Biochemist: The target is a tail assembly chaperone from an unclassified Weaselvirus, or possibly one domain of it. Its sequence is: MKNIALMKQIRERITNDPNSLDMDIWSNDCGTVACIAGHAGIIEKEVVYWSSAYTMTPITDESWTELGARLLGVDEETADFWFHETDNQGALEILDAFIAGEEIDILEVVRETKARQWLEFSDALDEDFDA

The starting binder is an antibody Fv, numbered sequentially along each chain: VH: EVQLVQSGGGLVQPGRSLRLSCTASGFTFHGWGMSWVRQAPGKGLEWVGFIDEKSYGYTTEYAASVKGRFTISRDDSKSIAYLQMNSLKTEDTAVYYCTRGSNRFSYWGQGTLVTVSS VL: DVVMTQSPLSLPVTPGEPASISCRSSQSLLASGGVYFLDWYLQKPGQSPQLLIYLNSIRFSGVPDRFSGSGSGTDFTLKISRVEAEDVGVYYCMQTYQVGSYTFGPGTKVDIK

In silico complex, binder last:
């Protein structure tokens, strides 16, 4: 069963500080920037700074995907796509749909993420050539 | 059920090479770092190194005693971790264990004996 | 490198009695949030090692509650509240505070008197 209360807490943190969301990392050193699973772990106090990786790490014996899936109440396949294959925009789209109780096509969000990443790459190449 | 099944090992002469394999099942392999720990006959445990999962860039770390000679790698599509051991020395003689984790070793393989002797 | 020591190195025990193993590190293992990067492993005779305790005080899944870890700074203790015959083997502490330099203690051999 989805943990809507925790999802709302994560959404509020991101609304209050949009730079706190970064889907390219689990968390930074101090836990002020994180992905969706990272925010979940930080809020629930199930992560700790781990010097070997210079990041936060789960306190429980779970992978980050397993921790996020358990805390947010989603299956591991959904969590795997959500946490690993979406950018900030796609991750928020999924989060907002879950909070609203709406159906969402995770794979379509992943495809949209890939399309945005390709466009950003293409734009970077054009800027280099225009210089 | 989490399982780590090891293969490879055996008797080799100093200066030669071996590759150990560790086949994982019962968990989502690509989400976990993997480590190697060794134990010389009648001695204690010694950490050898780890390889982390894709999101950490597959970063590797090695104990000073093996750095430059040993290489840890993985194939996520086959759920296998590897330990490539080059330029083997007699002091590398040990039982080698693969373990799940890069920062704690929650599950262990059965161990593989490597004997380096003339 | 962080040097790990253990005391005693050999510990004869009587079933039903408590047992205690000390582990010391050459520097603090303290992380943020008040936890310590200190694990305990048991290697039973003829078996691979198994994780007992991690982050100093968290029991791994399936580990009986007679095992507990405590300590702070550089001094750590594994306690067995009521030793059972199946608890024989060698107990190792290990630190993961220092990336690329994980070190085990020398081990404490626990055996029945």
């Amino acid at each position: 069963m989805k943990n809507i209360a925790l999802m709302k807490q994560i959404r509020e943190r991101i609304t209050n500080d949009p730079n706190s969301l970064d889907m390219d990392i689990w968390s930074n050193d101090c836990g002020t920037v994180a992905c969706i699973a990272g925010h979940a772990g930080i809020i629930e106090k199930e992560v700790v700074y781990w010097s070997s990786a210079y990041t936060m790490t789960p306190i429980t014996d779970e992978s980050w995907t397993e921790l996020g899936a358990r805390l947010l109440g989603v299956d591991e396949e959904t969590a795997d796509f959500w946490f690993h294959e979406t950018d900030n925009q796609g991750a928020l789209e999924i989060l907002d749909a879950f909070i609203a109780g709406e159906e969402i096509d995770i794979l379509e969000v992943v495809r949209e993420t890939k399309a945005r990443q390709w466009l950003e790459f293409s734009d970077a190449l054009d800027e280099d050539f225009d210089a | 059920e989490v399982q780590l099944v090891q293969s490879g090992g055996g008797l080799v002469q100093p200066g030669r090479s071996l590759r150990l394999s560790c086949t994982a099942s019962g968990f989502t392999f690509h989400g976990w770092g993997m480590s190697w720990v060794r134990q010389a006959p009648g001695k204690g445990l010694e950490w050898v190194g780890f390889i982390d999962e894709k999101s950490y860039g597959y970063t590797t770390e090695y104990a000073a005693s093996v750095k430059g000679r040993f290489t840890i790698s993985r194939d996520d599509s086959k759920s296998i971790a590897y330990l490539q051991m080059n330029s083997l020395k007699t002091e590398d003689t040990a039982v080698y264990y693969c373990t799940r984790g890069s920062n704690r070793f929650s599950y262990w393989g059965q161990g593989t004996l490597v004997t380096v002797s003339s | 490198d962080v040097v790990m020591t253990q005391s005693p190195l050999s510990l004869p025990v009587t079933p039903g009695e408590p047992a205690s193993i000390s582990c010391r590190s050459s520097q603090s293992l303290l992380a943020s949030g008040g936890v310590y990067f200190l694990d305990w492993y048991l290697q039973k005779p003829g078996q691979s090692p198994q994780l007992l305790i991690y982050l100093n005080s968290i029991r791994f899944s399936g580990v009986p509650d007679r095992f507990s870890g405590s300590g702070s700074g550089t001094d750590f203790t594994l306690k067995i509240s009521r030793v059972e015959a199946e608890d024989v083997g060698v107990y190792y502490c290990m630190q993961t505070y220092q990336v690329g330099s994980y070190t085990f203690g020398p081990g404490t051999k626990v055996d029945i008197k």

How does it sit?

Structural biologist: All structures and binding effects here are computed estimates, untested by experiment. The heavy-chain CDR1 and CDR2 loops lie against target Trp26, Asp61 to Trp64, Asp80 and His84. Its CDR3 meets the target loop running from Trp50 to Asp61, while the light chain covers target Val48 to Ser52 and Ile59 to Asp61.

Biochemist: Where does heavy-chain p.Asn103Asp stand relative to the starting design?

Structural biologist: Level with it, in the prediction. Like asparagine, aspartate at this CDR3 position rests against target Trp50 and hydrogen-bonds to Thr57. Their similar shapes probably let either do the job. The starting design remains the running best.

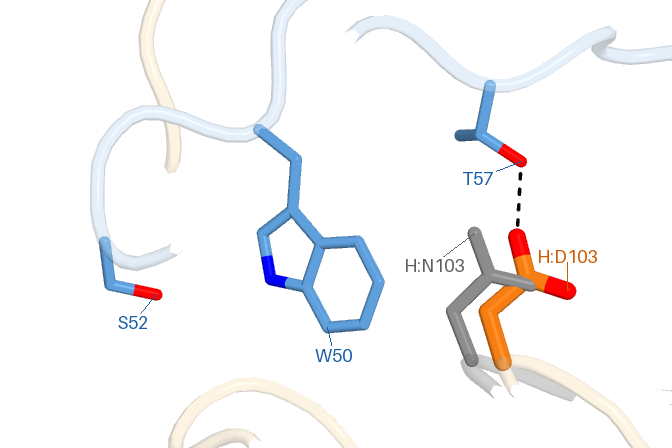
Heavy-chain p.Asn103Asp beside target Trp50, Ser52 and Thr57, with the old side chain gray, the new one orange and target residues blue. Dashes in these pictures mark polar contacts in a single prediction; the description keeps to bonds found in a majority of the models.

Biochemist: Can I order heavy-chain p.Arg104Ile without worrying about losing binding?

Structural biologist: No, predicted binding drops sharply. This CDR3 arginine hydrogen-bonds to the backbone of target Pro58 and Thr60 and forms a salt bridge with Asp61. Isoleucine's side chain can do neither, which may explain the loss, but the mutant's pose is too uncertain to describe.

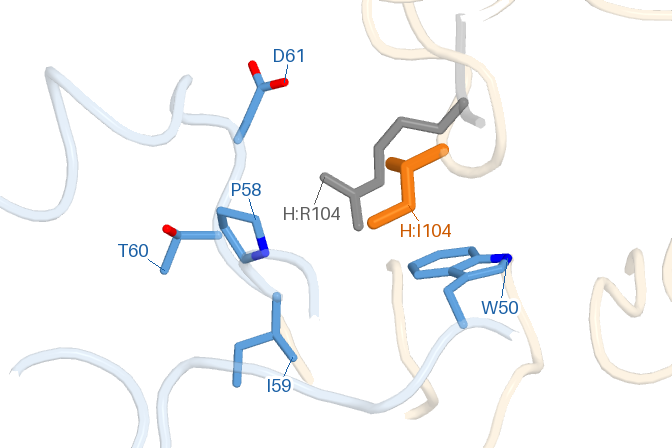
Heavy-chain p.Arg104Ile with target Trp50 and Pro58 to Asp61.

Biochemist: In the model, does light-chain p.Tyr102Lys tighten or loosen the complex?

Structural biologist: Neither; modelled binding is about the same. The CDR3 tyrosine has no consistent contact with the target, and lysine only grazes target Trp50. Hydrogen bonds come and go elsewhere without apparent net benefit, so tyrosine stays.

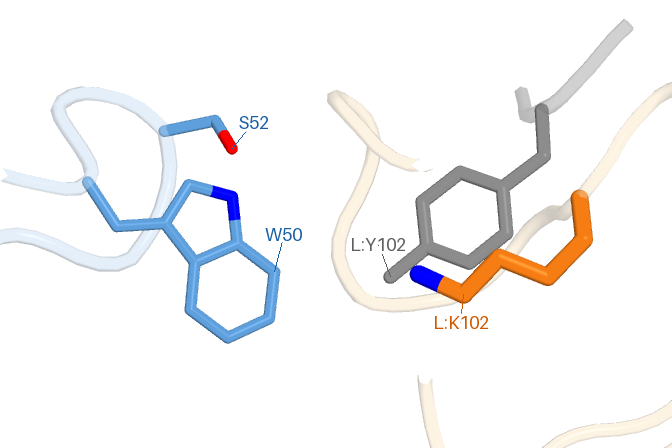
Light-chain p.Tyr102Lys near target Trp50 and Ser52.

Biochemist: How should heavy-chain p.Ser55Arg be ranked against the running best?

Structural biologist: Above it, by prediction. Serine in CDR2 touches target Trp26 and hydrogen-bonds to His84. Arginine gives up that bond but stretches along target Asp24, Ile25 and Trp26 and hydrogen-bonds to the Phe83 backbone. The gain plausibly comes from reach, with a long side chain covering more surface and offering a donor at its tip. This mutant becomes the running best.

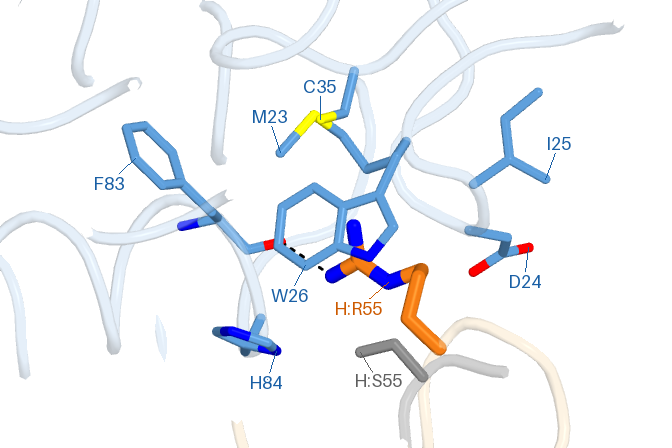
Heavy-chain p.Ser55Arg with target Met23 to Trp26, Phe83 and His84.

Biochemist: Would heavy-chain p.Ser106Lys bind more weakly than the running best, or more strongly?

Structural biologist: More weakly, the model suggests. In the running best, this CDR3 serine only brushes target Asp61. Lysine gains a salt bridge and a backbone hydrogen bond there, but heavy-chain Arg100 loses its own salt bridge to Asp61, and heavy-chain Trp32 loses contact with it. The lysine seems to compete for a partner that is already occupied.

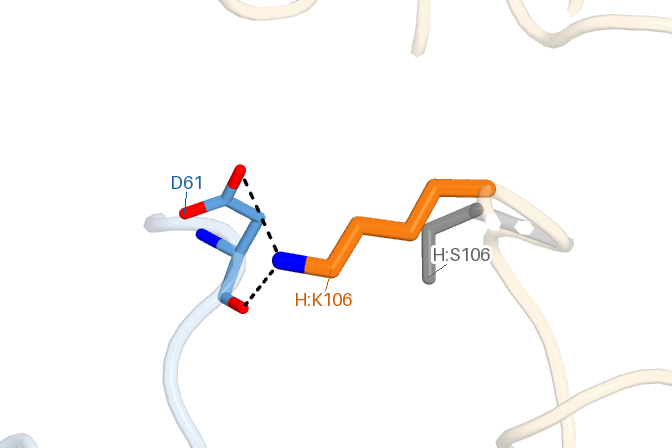
Heavy-chain p.Ser106Lys beside target Asp61.

Biochemist: Say whether light-chain p.Ser32Tyr raises binding.

Structural biologist: It doesn't; predicted binding is flat. The CDR1 serine hydrogen-bonds to the backbone of target Tyr49, whereas the new tyrosine leans against that residue. It looks like an even trade, and serine stays.

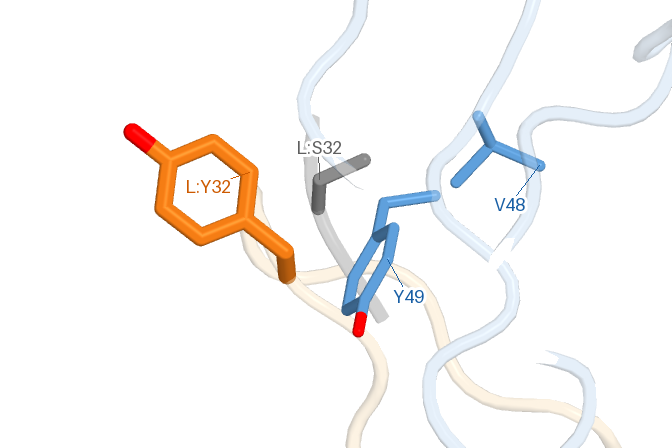
Light-chain p.Ser32Tyr near target Val48 and Tyr49.

Biochemist: Where does heavy-chain p.Tyr56Asp stand relative to the running best?

Structural biologist: Behind it, as modelled. This CDR2 tyrosine lies against target Trp26 and Thr55 and hydrogen-bonds to Trp64 and the Met56 backbone. Aspartate keeps only a faint touch on Trp26. It presumably lacks both the ring to cover that surface and the length to reach those partners.

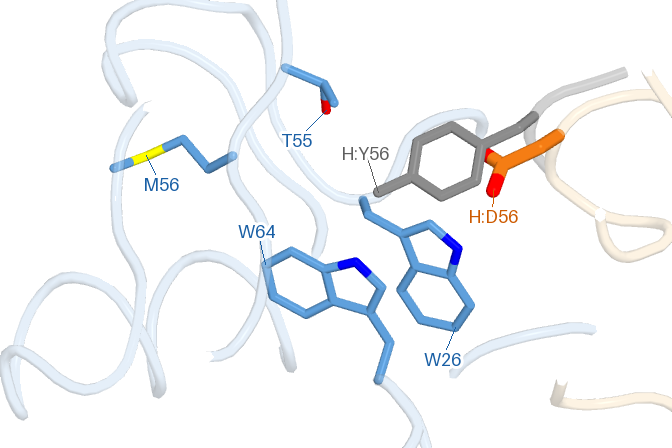
Heavy-chain p.Tyr56Asp with target Trp26, Thr55, Met56 and Trp64.

Biochemist: Can I order heavy-chain p.Gly31Trp without worrying about losing binding?

Structural biologist: Yes, binding is predicted to improve. Glycine in CDR1 has no side chain and hardly meets target Ser63. Tryptophan spreads across target Thr65, Glu66, Glu76 and Asp80, all in helices, and hydrogen-bonds to Asp80. Its broad ring appears to fill unused space while supplying an NH donor. It joins heavy-chain Arg55 in the new running best.

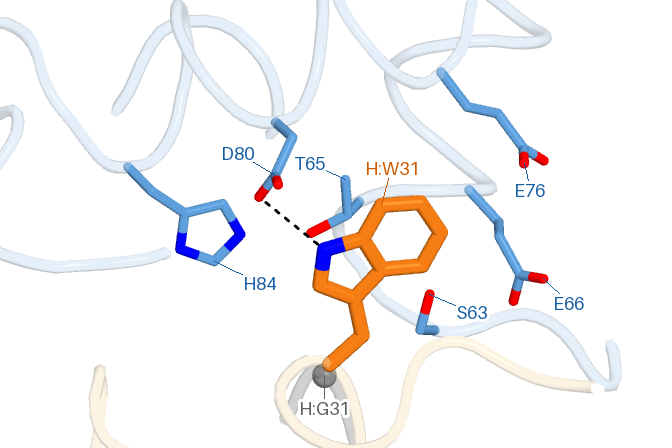
Heavy-chain p.Gly31Trp with target Ser63, Thr65, Glu66, Glu76 and Asp80.

Biochemist: Does light-chain p.Phe37Leu tighten or loosen the modelled complex?

Structural biologist: Neither, to any clear degree. The CDR1 phenylalanine contacts target Trp50 and Thr57, and leucine retains only Trp50. The light-chain Val99 backbone also loses a hydrogen bond to target Ser52. A smaller hydrophobic group may be enough against Trp50, but phenylalanine is kept.

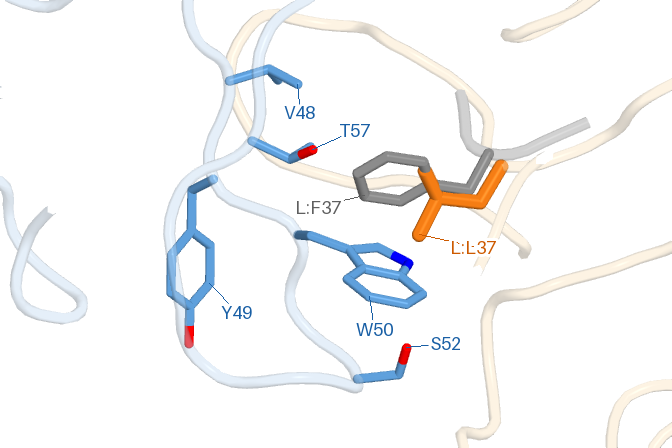
Light-chain p.Phe37Leu near target Trp50, Ser52 and Thr57.

Biochemist: How should heavy-chain p.Trp31Arg be ranked against the running best?

Structural biologist: Far below it, in the prediction. Arginine forms salt bridges with target Glu66, Glu76 and Asp80 and still touches Thr65, but it loses tryptophan's close packing against Glu66 and Asp80. Neighbouring heavy-chain His30 also loses its hydrogen bond to Asp80. Charged groups must shed water to pair up, so I infer that these bridges repay less than the ring does, even on an acidic patch.

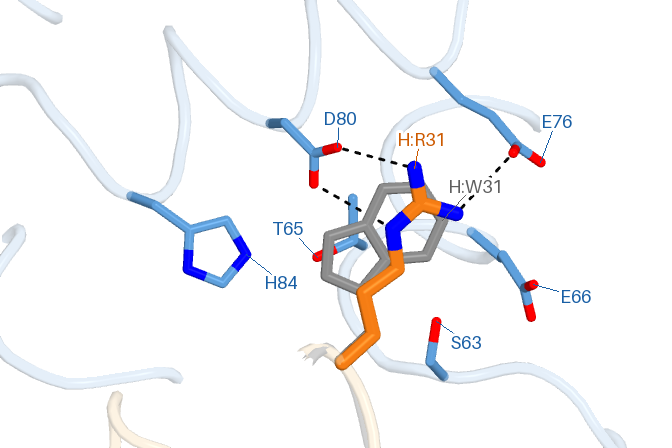
Heavy-chain p.Trp31Arg with target Thr65, Glu66, Glu76 and Asp80.

Biochemist: Would light-chain p.Ser61Ile bind more weakly or more strongly?

Structural biologist: Probably neither; predicted binding is roughly equal. Serine and isoleucine at this CDR2 position both just skim target Asp61, so the added hydrophobic bulk seems to find nothing to cover. Serine stays.

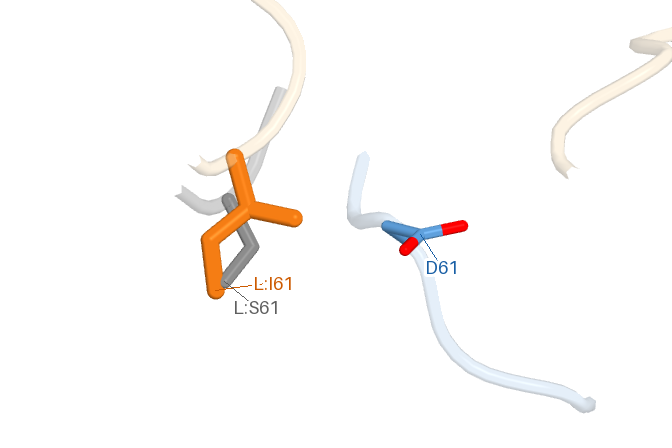
Light-chain p.Ser61Ile near target Asp61.

Biochemist: Say whether heavy-chain p.Arg100Tyr raises binding.

Structural biologist: It doesn't; computed binding holds steady. In the current running best, this CDR3 arginine is only marginally in touch with target Asp61, and tyrosine makes no lasting target contact. Heavy-chain Arg104 and Ser106 pick up bonds to Asp61, perhaps offsetting losses elsewhere, such as heavy-chain Tyr56 leaving target Thr55 and Trp64. The running best is unchanged.

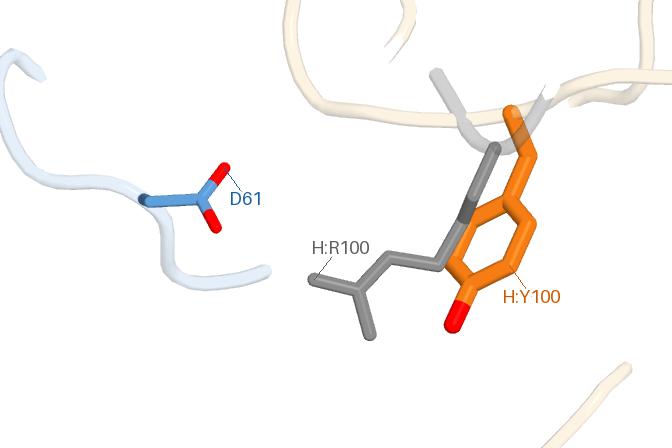
Heavy-chain p.Arg100Tyr near target Asp61.

Biochemist: Where does heavy-chain p.Trp31His stand relative to the running best?

Structural biologist: It is predicted to fall behind. Histidine preserves the hydrogen bond to target Asp80 and the packing against Thr65 and Asp80, but its smaller ring misses Glu66 and Glu76. That suggests the hydrogen bond is only part of what tryptophan provides.

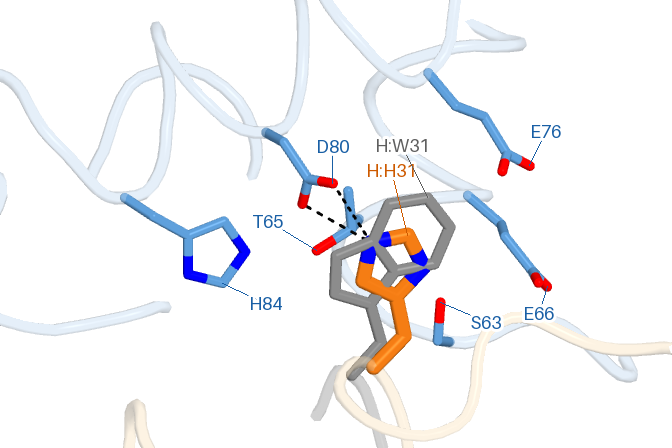
Heavy-chain p.Trp31His with target Thr65, Glu66, Glu76 and Asp80.

Biochemist: Can I order heavy-chain p.Trp31Thr without worrying about losing binding?

Structural biologist: No, the expected loss is large. Threonine touches target Thr65 and hydrogen-bonds to Ser63, but gives up tryptophan's hold on Glu66, Glu76 and Asp80. Heavy-chain Trp32 gains contact with target Asp61 and Glu66, apparently too little to make up for the missing ring.

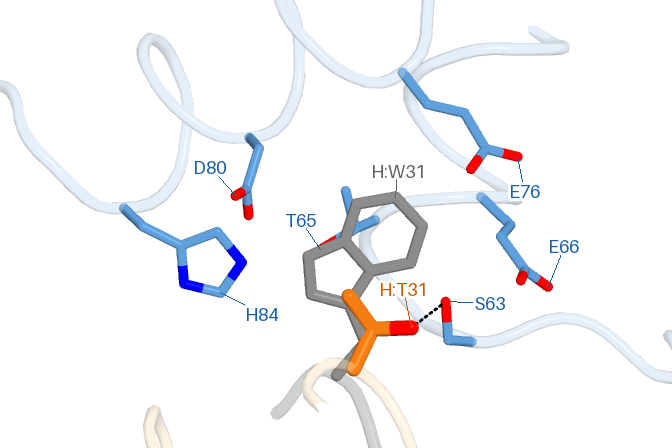
Heavy-chain p.Trp31Thr with target Ser63, Thr65, Glu66, Glu76 and Asp80.

Biochemist: In the model, does light-chain p.Ser32Phe tighten or loosen the complex?

Structural biologist: Neither; the prediction is essentially unchanged. Serine now both touches target Tyr49 and hydrogen-bonds to its backbone, while phenylalanine keeps only the packing. As with tyrosine here, a ring seems to be tolerated without adding anything, so serine remains.

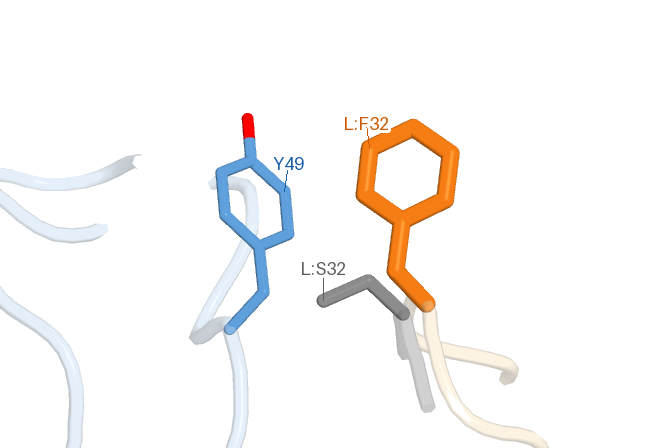
Light-chain p.Ser32Phe beside target Tyr49.

Biochemist: How should heavy-chain p.Trp31Ser be ranked against the running best?

Structural biologist: Far below it in predicted binding. Serine makes only glancing contact with target Ser63, Thr65, Asp80 and His84, losing tryptophan's broad packing and its hydrogen bond to Asp80. Like threonine, it is probably too short to span the patch.

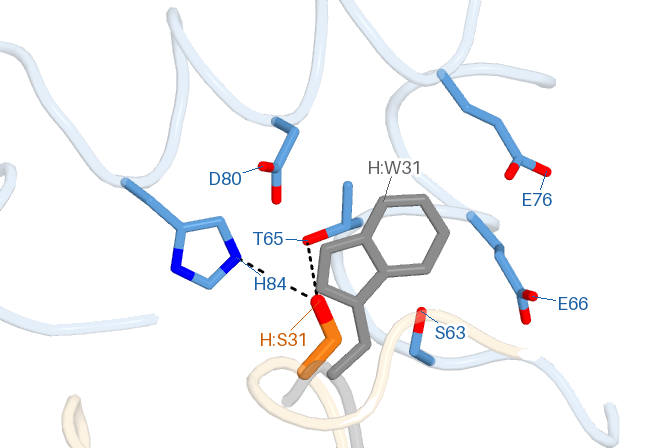
Heavy-chain p.Trp31Ser with target Ser63, Thr65, Asp80 and His84.

Biochemist: Would heavy-chain p.Ser102Leu bind more weakly or more strongly?

Structural biologist: More strongly, according to the model. The CDR3 serine grazes target Trp50, and leucine only grazes Trp50 and Tyr54, so its own contacts hardly explain the gain. Elsewhere, heavy-chain Asp52 gains a hydrogen bond to target Tyr54, and heavy-chain Arg55 adds contacts with target Met23 and Asp24, although hydrogen bonds to target Trp64 and Tyr49 disappear. The benefit may be indirect, through how the loops settle. Leucine is carried forward.

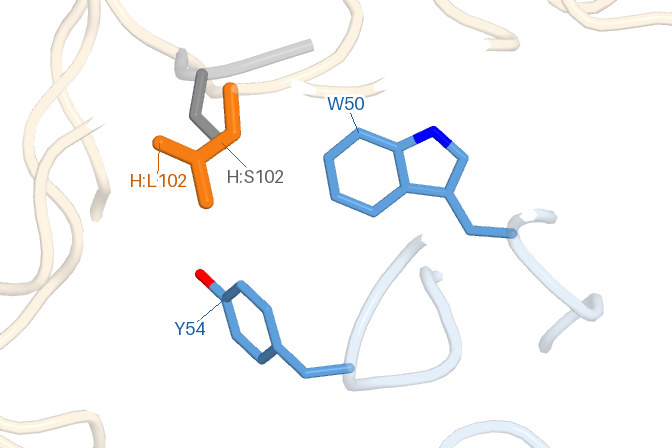
Heavy-chain p.Ser102Leu near target Trp50 and Tyr54.

Biochemist: Which design is best overall?

Structural biologist: The one with heavy-chain p.Gly31Trp/p.Ser55Arg/p.Ser102Leu and the original light chain. It is predicted to bind far better than the starting design, and its interface is modelled with confidence. Its sequence is: VH: EVQLVQSGGGLVQPGRSLRLSCTASGFTFHWWGMSWVRQAPGKGLEWVGFIDEKRYGYTTEYAASVKGRFTISRDDSKSIAYLQMNSLKTEDTAVYYCTRGLNRFSYWGQGTLVTVSS VL: DVVMTQSPLSLPVTPGEPASISCRSSQSLLASGGVYFLDWYLQKPGQSPQLLIYLNSIRFSGVPDRFSGSGSGTDFTLKISRVEAEDVGVYYCMQTYQVGSYTFGPGTKVDIK

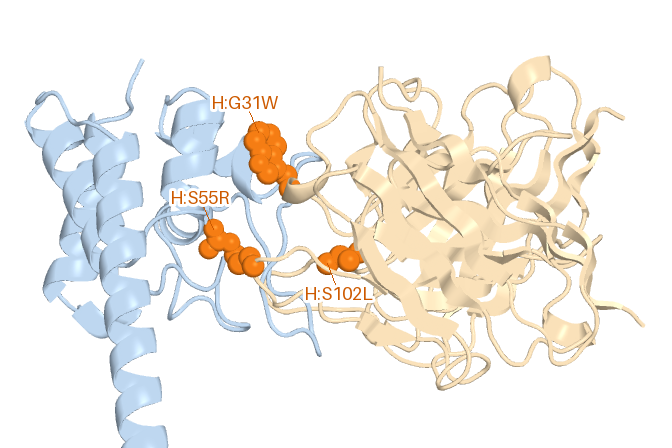
The final complex, with the target pale blue, the binder pale orange and the side chains of heavy-chain p.Gly31Trp/p.Ser55Arg/p.Ser102Leu as orange spheres.

Biochemist: So what does this target want from a binder?

Structural biologist: The predictions favor a large aromatic ring with a hydrogen-bond donor at heavy-chain 31, covering target Thr65, Glu66, Glu76 and Asp80. Tryptophan does best among the residues tried. Around target Trp26, they favor a long arginine at heavy-chain 55 that reaches backbone groups, with tyrosine beside it at 56. In heavy-chain CDR3, they favor keeping Arg104 bonded to the backbone of target Pro58 and Thr60, and placing leucine at 102, for less clear reasons.

The light chain supplies further contact along target Val48 to Asp61, but the mutations tried at its positions 32, 37, 61 and 102 leave predicted binding about level, as do those at heavy-chain 100 and 103.

The models argue against shrinking heavy-chain Trp31, replacing heavy-chain Tyr56 with a short acid, or exchanging heavy-chain Arg104 for a hydrophobic residue such as isoleucine. They also warn against adding positive charge just because the target surface is acidic: heavy-chain Arg31 and Lys106 both make salt bridges, and both lower predicted binding.